The target was a LuxR family two-component transcriptional regulator from Roseivirga pacifica.

Target sequence: MNTIKVGLVDDHELFREGIKLLMSRIEETELVFDVGSGIAALEELKSTMPDVLLLDLDMPGKNGVDTFQEARELYPNLKVIILTMHSEERMISYLMEMGVNGYLMKDSNRETLRNAILNVYEKGIYYSEEVSKAMLEGLKRKTRLTPRVGQKIVLSAREQEVLELVAEGYSNKEIAEKLFISSRTVDGHRTNILQKFDVHNTAKLVMEAVRKGFLAG

Starting minibinder sequence: GKLSSEEEYAYLGFELVNLVVMGEGKDPKVVERAKKKLEEISIERLVEELKKILEEHPEAKEFYKKIIEGLKKIPLKKAKEVAEALEKVLNQ

The predicted pose of the binder on its target:
């Protein structure tokens, strides 16, 4: 079994030492770099590409949100888990809507960290109870002015299958393999689904699909 | 199952690191969370675990020294009590 390459970005040196020690006991992972700033992270990513990046939200200078946005622009397939000491529902919803793959509290235990890394690596997304709650509350805030009549969404059978796999966190390539179609065809279905739901990213798509009854929620 | 001494070293260290990071925070909700976790600590058990760790992993001394320094900076009475107890173990 190949190890999952993990990068760590956090300005707190003692926290980085603690994570390095903890991850040495997670057989499925290998920490391939740890750096103290967003600027250092973007420089390191030029030569060392991890499978999963653990990214501190609250750093001086270039903060975690800014670092995520720049890294996503340069490396669209890089999977990112945000680490934070804060559990604000609006921040969780905001980051998930921006397309981060996972969101963890820094004081999460080993099993939570392990599961988050494994799920993000294998499925592209990690949903904790806190994240699920924050997504639902964000949906409620956005739907208080929601048009309900005349906005019926109809998905083809194939579009429904693609939607369900997207919600499970599979990449376009993985969806293509599972459905025995090309990645370009998957892209076409994703675009059509996004247009039908009138949303622009996967996190919003999943949230709207749950709200409107297209996904179990 | 039962944790190995290497796993106990990693988990105890990470738990204490988290207390330091939370207690250093500026968000009152985070600091209050650290206080609650600190109040639940049995100093007696913590001392016993650190002694076992240091017997098998003397290299851990420097790591725990940094943790102790961090705990001393937290403006919480229990954090200072924990730091003092651990420091006594390191100085034995």
């Amino acid at each position: 079994m190949n190890t999952i390459k993990v990068g760590l970005v956090d300005d707190h040196e003692l926290f980085r030492e603690g994570i390095k020690l903890l991850m040495s006991r997670i057989e499925e992972t290998e920490l391939v770099f740890d750096v103290g700033s967003g600027i250092a992270a973007l420089e390191e990513l030029k030569s060392t590409m991890p499978d999963v990046l653990l990214l501190d939200l609250d750093m001086p200078g270039k903060n975690g949100v800014d670092t995520f946005q720049e890294a996503r622009e340069l490396y669209p397939n890089l999977k990112v888990i945000i680490l934070t000491m804060h559990s604000e529902e609006r921040m969780i919803s905001y980051l998930m809507e921006m397309g981060v793959n996972g969101y963890l509290m820094k004081d999460s235990n080993r099993e939570t960290l392990r599961n988050a890394i494994l799920n993000v690596y294998e499925k592209g997304i990690y949903y904790s109870e806190e994240v699920s709650k924050a997504m639902l509350e964000g949906l409620k805030r956005k739907t208080r002015l929601t048009p309900r009549v005349g906005q019926k969404i109809v998905l083809s059978a194939r579009e429904q299958e693609v939607l369900e796999l997207v919600a499970e966190g599979y990449s376009n390539k993985e969806i293509a393999e599972k459905l025995f179609i090309s990645s370009r065809t998957v892209d076409g279905h994703r675009t059509n689904i996004l247009q039908k739901f009138d949303v622009h990213n996967t996190a919003k798509l999943v949230m709207e699909a749950v709200r409107k009854g297209f996904l179990a929620g | 199952g039962k944790l190995s001494s290497e796993e106990e070293y990693a988990y105890l260290g990470f738990e204490l690191v988290n207390l330091v990071v939370m207690g250093e925070g500026k968000d009152p909700k985070v600091v209050e969370r650290a206080k609650k976790k600190l109040e639940e600590i049995s100093i007696e058990r913590l001392v016993e675990e650190l002694k076992k760790i240091l017997e098998e992993h003397p290299e851990a001394k420097e790591f725990y020294k940094k943790i102790i320094e961090g705990l001393k900076k937290i403006p919480l009475k229990k954090a200072k009590e924990v730091a003092e107890a651990l420091e006594k173990v390191l100085n034995q």

All structures and outcomes described here were computed predictions, and none was confirmed by experiment.

## Step 1: R33E/K66Q

Carrying R33E/K66Q, the binder was predicted to bind far worse than the starting design. Binder R33, on helix 2, had formed a salt bridge with target D107 and a hydrogen bond to the backbone of target M85. Binder K66, on helix 4, had paired with target E17.

The variant could not be placed reliably on the target, so its contacts were unknown. Removing both positive charges and putting an acid near target D107 plausibly spoiled the charge match, though the two edits could not be weighed separately. The starting sequence remained the working design.

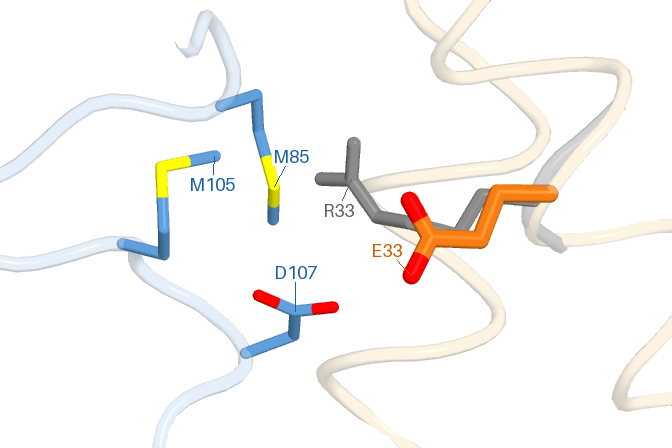
Binder edit R33E, overlaid on the earlier pose, with the old side chain in gray, the new one in orange and target M85, M105 and D107 in blue. The close-ups each come from a single predicted structure, whose polar contacts are dashed; some don't hold up in repeat predictions, and the text doesn't count them.

## Step 2: E7D/F14Y

As a variant of the working design, E7D/F14Y was a stronger predicted binder. On binder helix 1, E7 had lacked a lasting partner, whereas the shorter D7 formed a salt bridge with target R25. Binder S4 and A10 also gained contacts with that arginine.

Binder F14 had rested against target F15, G18, I19 and L22. Tyrosine kept the I19 and L22 contacts and added hydrogen bonds to the target backbone at K106 and S108. A ring tipped with a hydroxyl can suit a hydrophobic patch bordered by exposed backbone, although either edit could have supplied the gain. Both were carried forward.

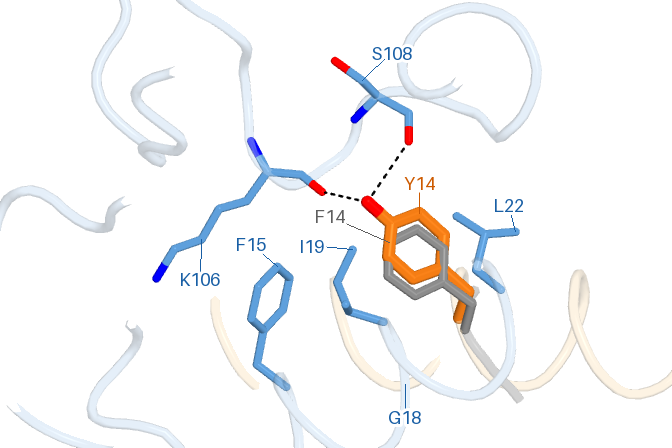
Binder edit F14Y with target F15, G18, I19, L22, K106 and S108.

## Step 3: A10V/V20T

Against the working design, the A10V/V20T variant lost heavily on predicted affinity. On helix 1, binder A10 had touched target L21 and R25, and valine reached target L22 as well. However, binder S4 and D7 lost their bonds to R25, which paired with binder E6 instead.

Binder T20 still met target L14, as valine had, but brought a hydroxyl to a nonpolar contact. Crowding near the arginine, this added polarity, or both may have caused the loss. Neither edit was kept.

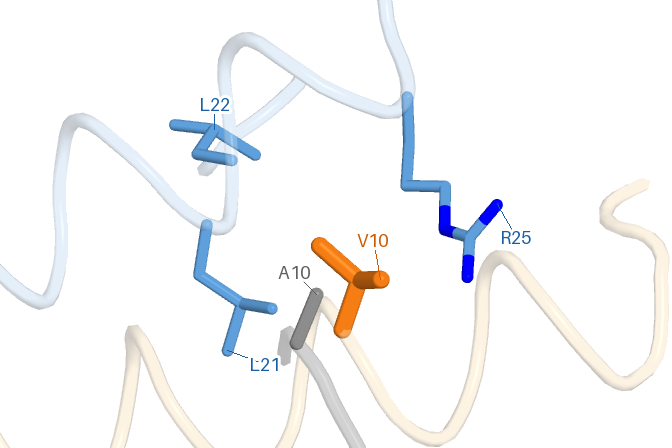
Binder edit A10V with target L21, L22 and R25.

## Step 4: S4A/K37S

Engineered into the working design, S4A/K37S greatly loosened predicted binding. Binder S4, in the loop before helix 1, had made a hydrogen bond to target R25, which an alanine side chain cannot do. Binder K37, on helix 2, had only grazed target D107, and serine made no lasting contact. Binder Y11 also came away from target L22.

The missing hydrogen bond and weaker attraction to D107 could both have mattered, since charges act beyond touching distance. The pair was discarded.

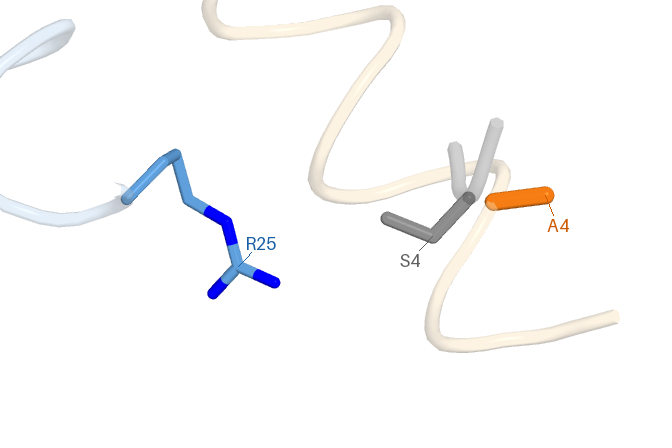
Binder edit S4A with target R25.

## Step 5: V17I

For predicted binding to the target, V17I was harmful. Binder V17, on helix 1, had nestled against target L14 and F15. Isoleucine held only L14, and binder F63 lost its own contact with that leucine. Because this lone edit preserved hydrophobicity and added just one carbon, it suggested a site sensitive to shape. Valine stayed.

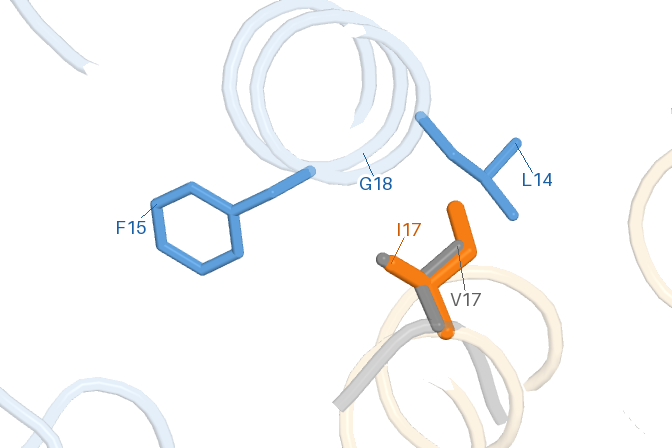
Binder edit V17I with target L14, F15 and G18.

## Step 6: Y14F/V17A

With Y14F/V17A, the binder's computed affinity for the target fell. Back at binder position 14, phenylalanine lay against target F15, G18, I19 and L22 but could not make tyrosine's hydrogen bonds to the target backbone. Binder A17 touched target L14 and lost F15, just as the larger isoleucine had.

The result was consistent with a useful hydroxyl at position 14 and a close fit at position 17, but it isolated neither. The working design was unchanged.

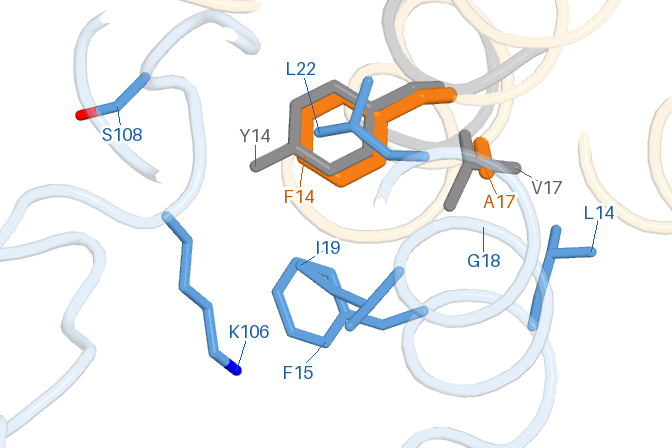
Binder edits Y14F/V17A with target L14, F15, G18, I19, L22, K106 and S108.

## Step 7: E24Y

Carrying E24Y, the binder was expected to bind worse than the working design. Binder E24, late in helix 1, had made a hydrogen bond to H12 in a target loop, while tyrosine found no stable partner. A carboxylate readily accepts a hydrogen bond from histidine, and the bulky ring probably could not put its hydroxyl in the same place. The edit was dropped.

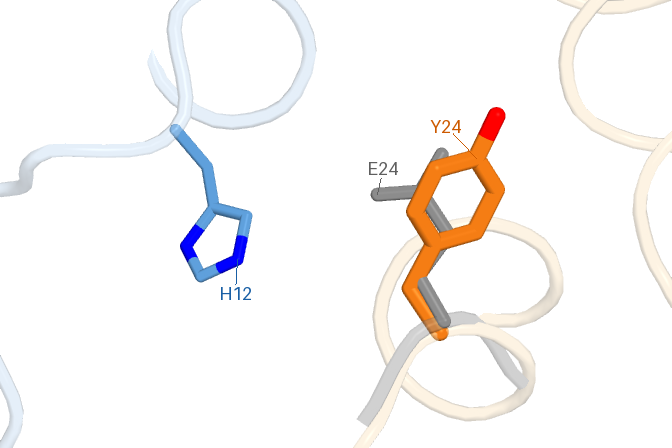
Binder edit E24Y with target H12.

## Step 8: V17S/R33F

As a variant of the working design, V17S/R33F was modelled as a weaker binder. Small, polar serine at binder position 17 retained target L14 but, like isoleucine and alanine, lost F15. Binder F33 merely brushed target D107, where arginine had formed a salt bridge, and binder N18 lost contact with D107 too.

New salt bridges, from binder E6 to target R25 and from binder K66 to target E13, apparently did not compensate. Either edit could have caused the decline, and neither was retained.

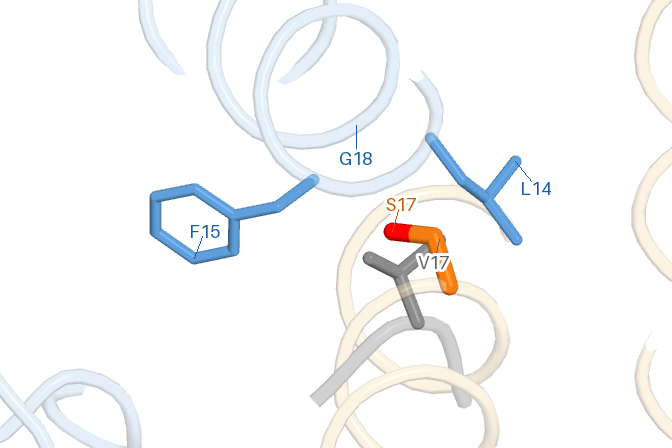
Binder edit V17S with target L14, F15 and G18.

## Step 9: Y9T/M22L

Against the working design, the Y9T/M22L variant roughly tied on predicted affinity. On helix 1, shortening binder Y9 to threonine removed its contact with target L21. Leucine at binder position 22 covered target M85 and D107, as methionine had. Meanwhile, binder Y14 gained contact with target N109 and lost its hydrogen bond to target K106.

The simplest reading was that the ring at position 9 was dispensable and leucine an adequate substitute, although opposing effects might have cancelled. The edits were not carried forward.

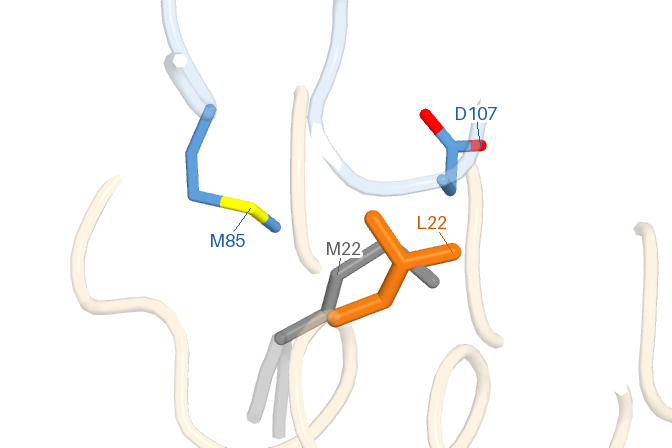
Binder edit M22L with target M85 and D107.

## Step 10: V20D

Introduced into the working design, V20D sharply loosened modelled binding. Binder V20 had sat against target L14, and with aspartate there, no dependable arrangement of the complex emerged. Burying a carboxylate beside leucine strips it of water without offering a polar partner, which was a likely explanation. Valine was retained.

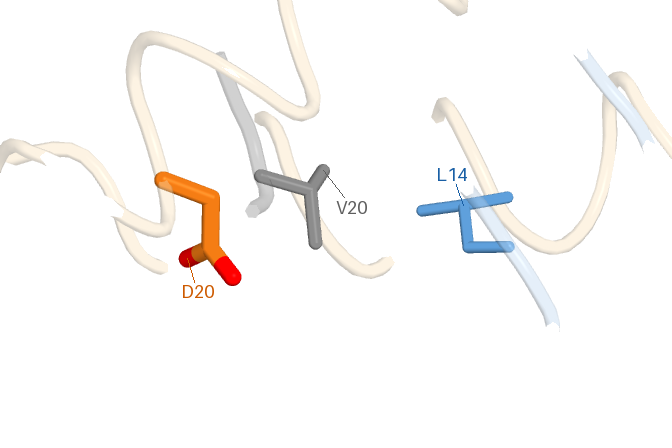
Binder edit V20D with target L14.

## Step 11: E6Y

For predicted binding to the target, E6Y was essentially inconsequential. Binder E6, early in helix 1, had leaned on target R25, and tyrosine reached both R25 and L21. Binder F63 gained contact with target G18, but binder S4 lost its hydrogen bond to R25. These changes may have balanced, or the extra packing may have been worth little. The working design kept E6.

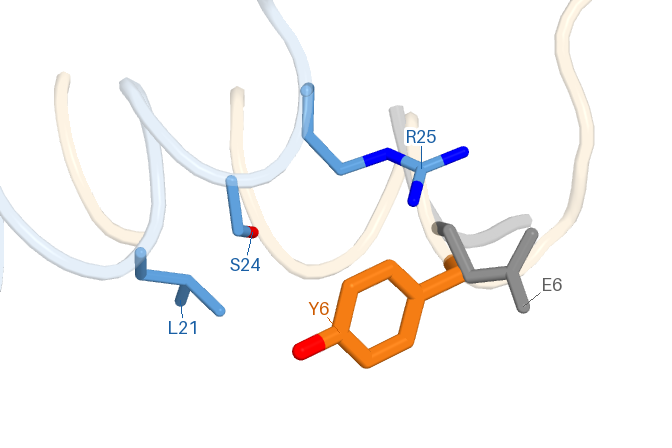
Binder edit E6Y with target L21, S24 and R25.

## Step 12: M22F

With M22F, the binder's predicted affinity for the target rose. Phenylalanine preserved methionine's contacts with target M85 and D107 and extended to target M105 and K106. Binder R33 also settled against M105.

As the only edit, M22F accounted for the gain. Its broad, rigid ring probably covered a surface that methionine and leucine had left partly open. It joined the working design.

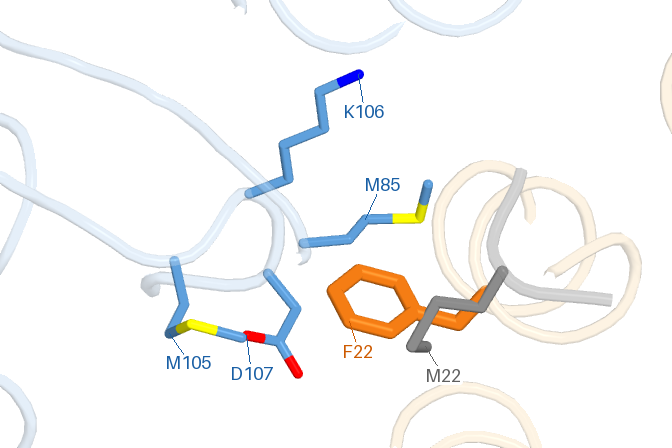
Binder edit M22F with target M85, M105, K106 and D107.

## Step 13: E24A/V30F

Carrying E24A/V30F, the binder bound worse than the working design in the prediction. Alanine at binder position 24 gave up the hydrogen bond to target H12, as tyrosine had. On helix 2, binder F30 kept valine's contact with target M85 and added M105, but binder F22 lost M105 in turn. Binder S4 and N18 also lost their contacts with target R25 and D107, respectively.

The two rings may have competed for one surface, though the missing histidine bond could also have explained the result. Both edits were set aside.

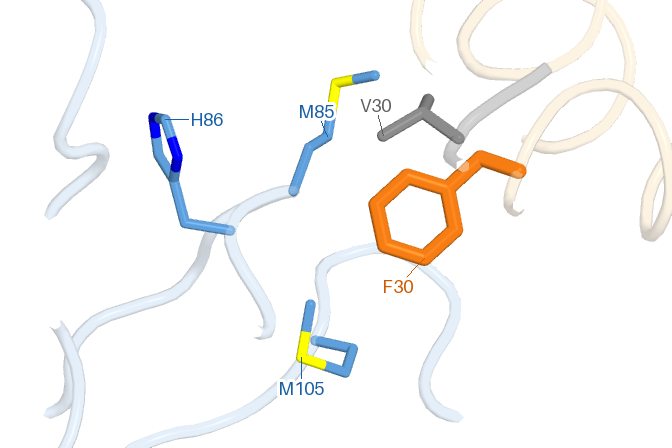
Binder edit V30F with target M85, H86 and M105.

## Step 14: Y11D/L38F

As a variant of the working design, Y11D/L38F was computed to be a stronger binder. Binder Y11, on helix 1, had lain against target L22, R25 and R110, with a hydrogen bond to R110. Aspartate exchanged these contacts for a salt bridge to R110, and binder D7 now paired with that arginine too. Binder Y14 regained target F15 while losing its bond to target S108.

Binder position 38, on helix 2, had no persistent target contact before or after. Better charge pairing was therefore the more direct explanation, but an effect of F38 within the binder could not be excluded. Both edits were carried forward.

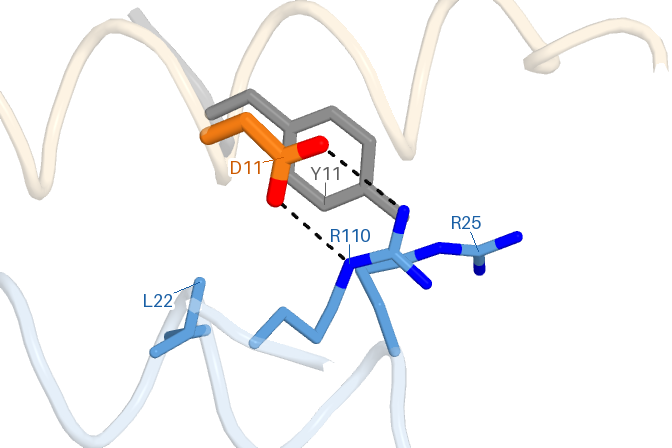
Binder edit Y11D with target L22, R25 and R110.

## Step 15: K29A

Against the working design, the K29A variant came out about even on predicted affinity. Binder K29, on helix 2, had only skimmed target E88, and alanine did not engage the target. Despite their opposite charges, this loose pair seemed to contribute little. The edit was not adopted.

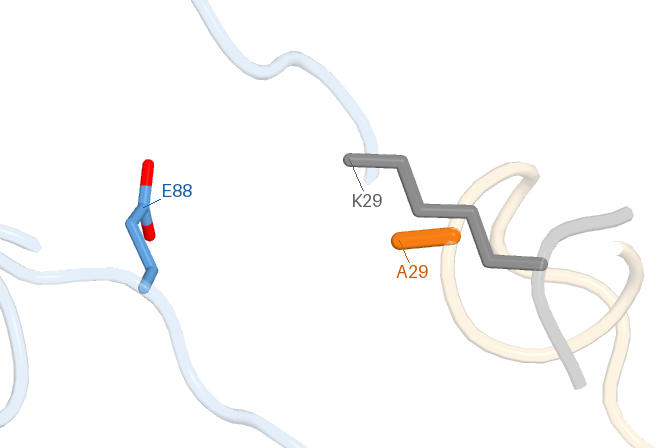
Binder edit K29A with target E88.

## Step 16: D11M/E24I

Engineered into the working design, D11M/E24I loosened predicted binding. Methionine at binder position 11 replaced the salt bridge to target R110 with glancing contacts to target L22 and R110. Isoleucine at binder position 24 scarcely reached target H12 and could not form glutamate's hydrogen bond.

Binder Y14 recovered its bond to target S108, but this apparently did not offset trading two polar interactions for marginal packing. The share of each edit was unresolved, and neither was kept.

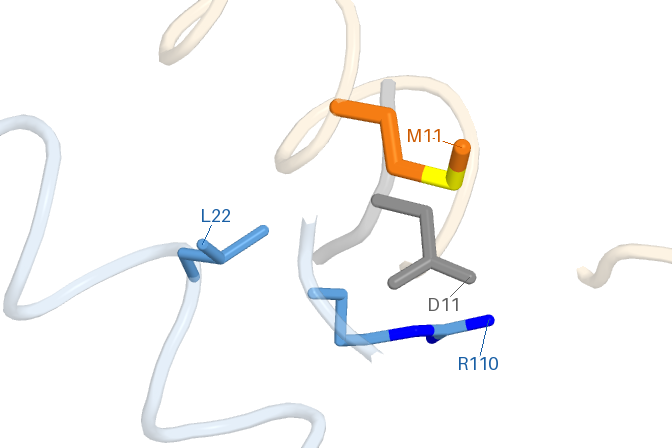
Binder edit D11M with target L22 and R110.

## The final design

The best design was the one from step 14, carrying E7D/Y11D/F14Y/M22F/L38F. It was predicted to bind far better than the start, and its interface was modelled with confidence.

Final sequence: GKLSSEDEYADLGYELVNLVVFGEGKDPKVVERAKKKFEEISIERLVEELKKILEEHPEAKEFYKKIIEGLKKIPLKKAKEVAEALEKVLNQ

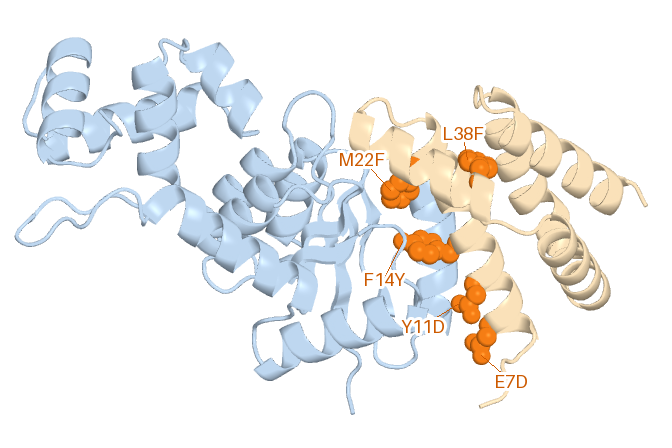
The final complex, with the target in pale blue, the binder in pale orange and the side chains changed from the start as orange spheres.

## What this target wanted from a binder

The predictions favored a closely fitted hydrophobic face on binder helix 1. Valine suited position 17, against target L14 and F15, and position 20, against L14. Position 22 did best with phenylalanine, spanning target M85 and M105 through D107. Tyrosine at position 14 combined packing with a hydrogen bond to the target backbone, although its benefit was never isolated. Binder V21, F63 and I67 added to the nonpolar face but were not varied.

Around this face, the predictions favored matched polar partners: binder S4 and D7 for target R25, binder D7 and D11 for target R110, binder E24 for target H12, binder R33 and K37 for target D107, and binder K66 for target E17. Of these, only E24 was tested alone.

The predictions argued against placing an acid at binder position 20, resizing the valine at position 17, or removing those polar partners. Paired edits also cast doubt on extra bulk at positions 10 and 30, where new contacts came with the loss of existing ones.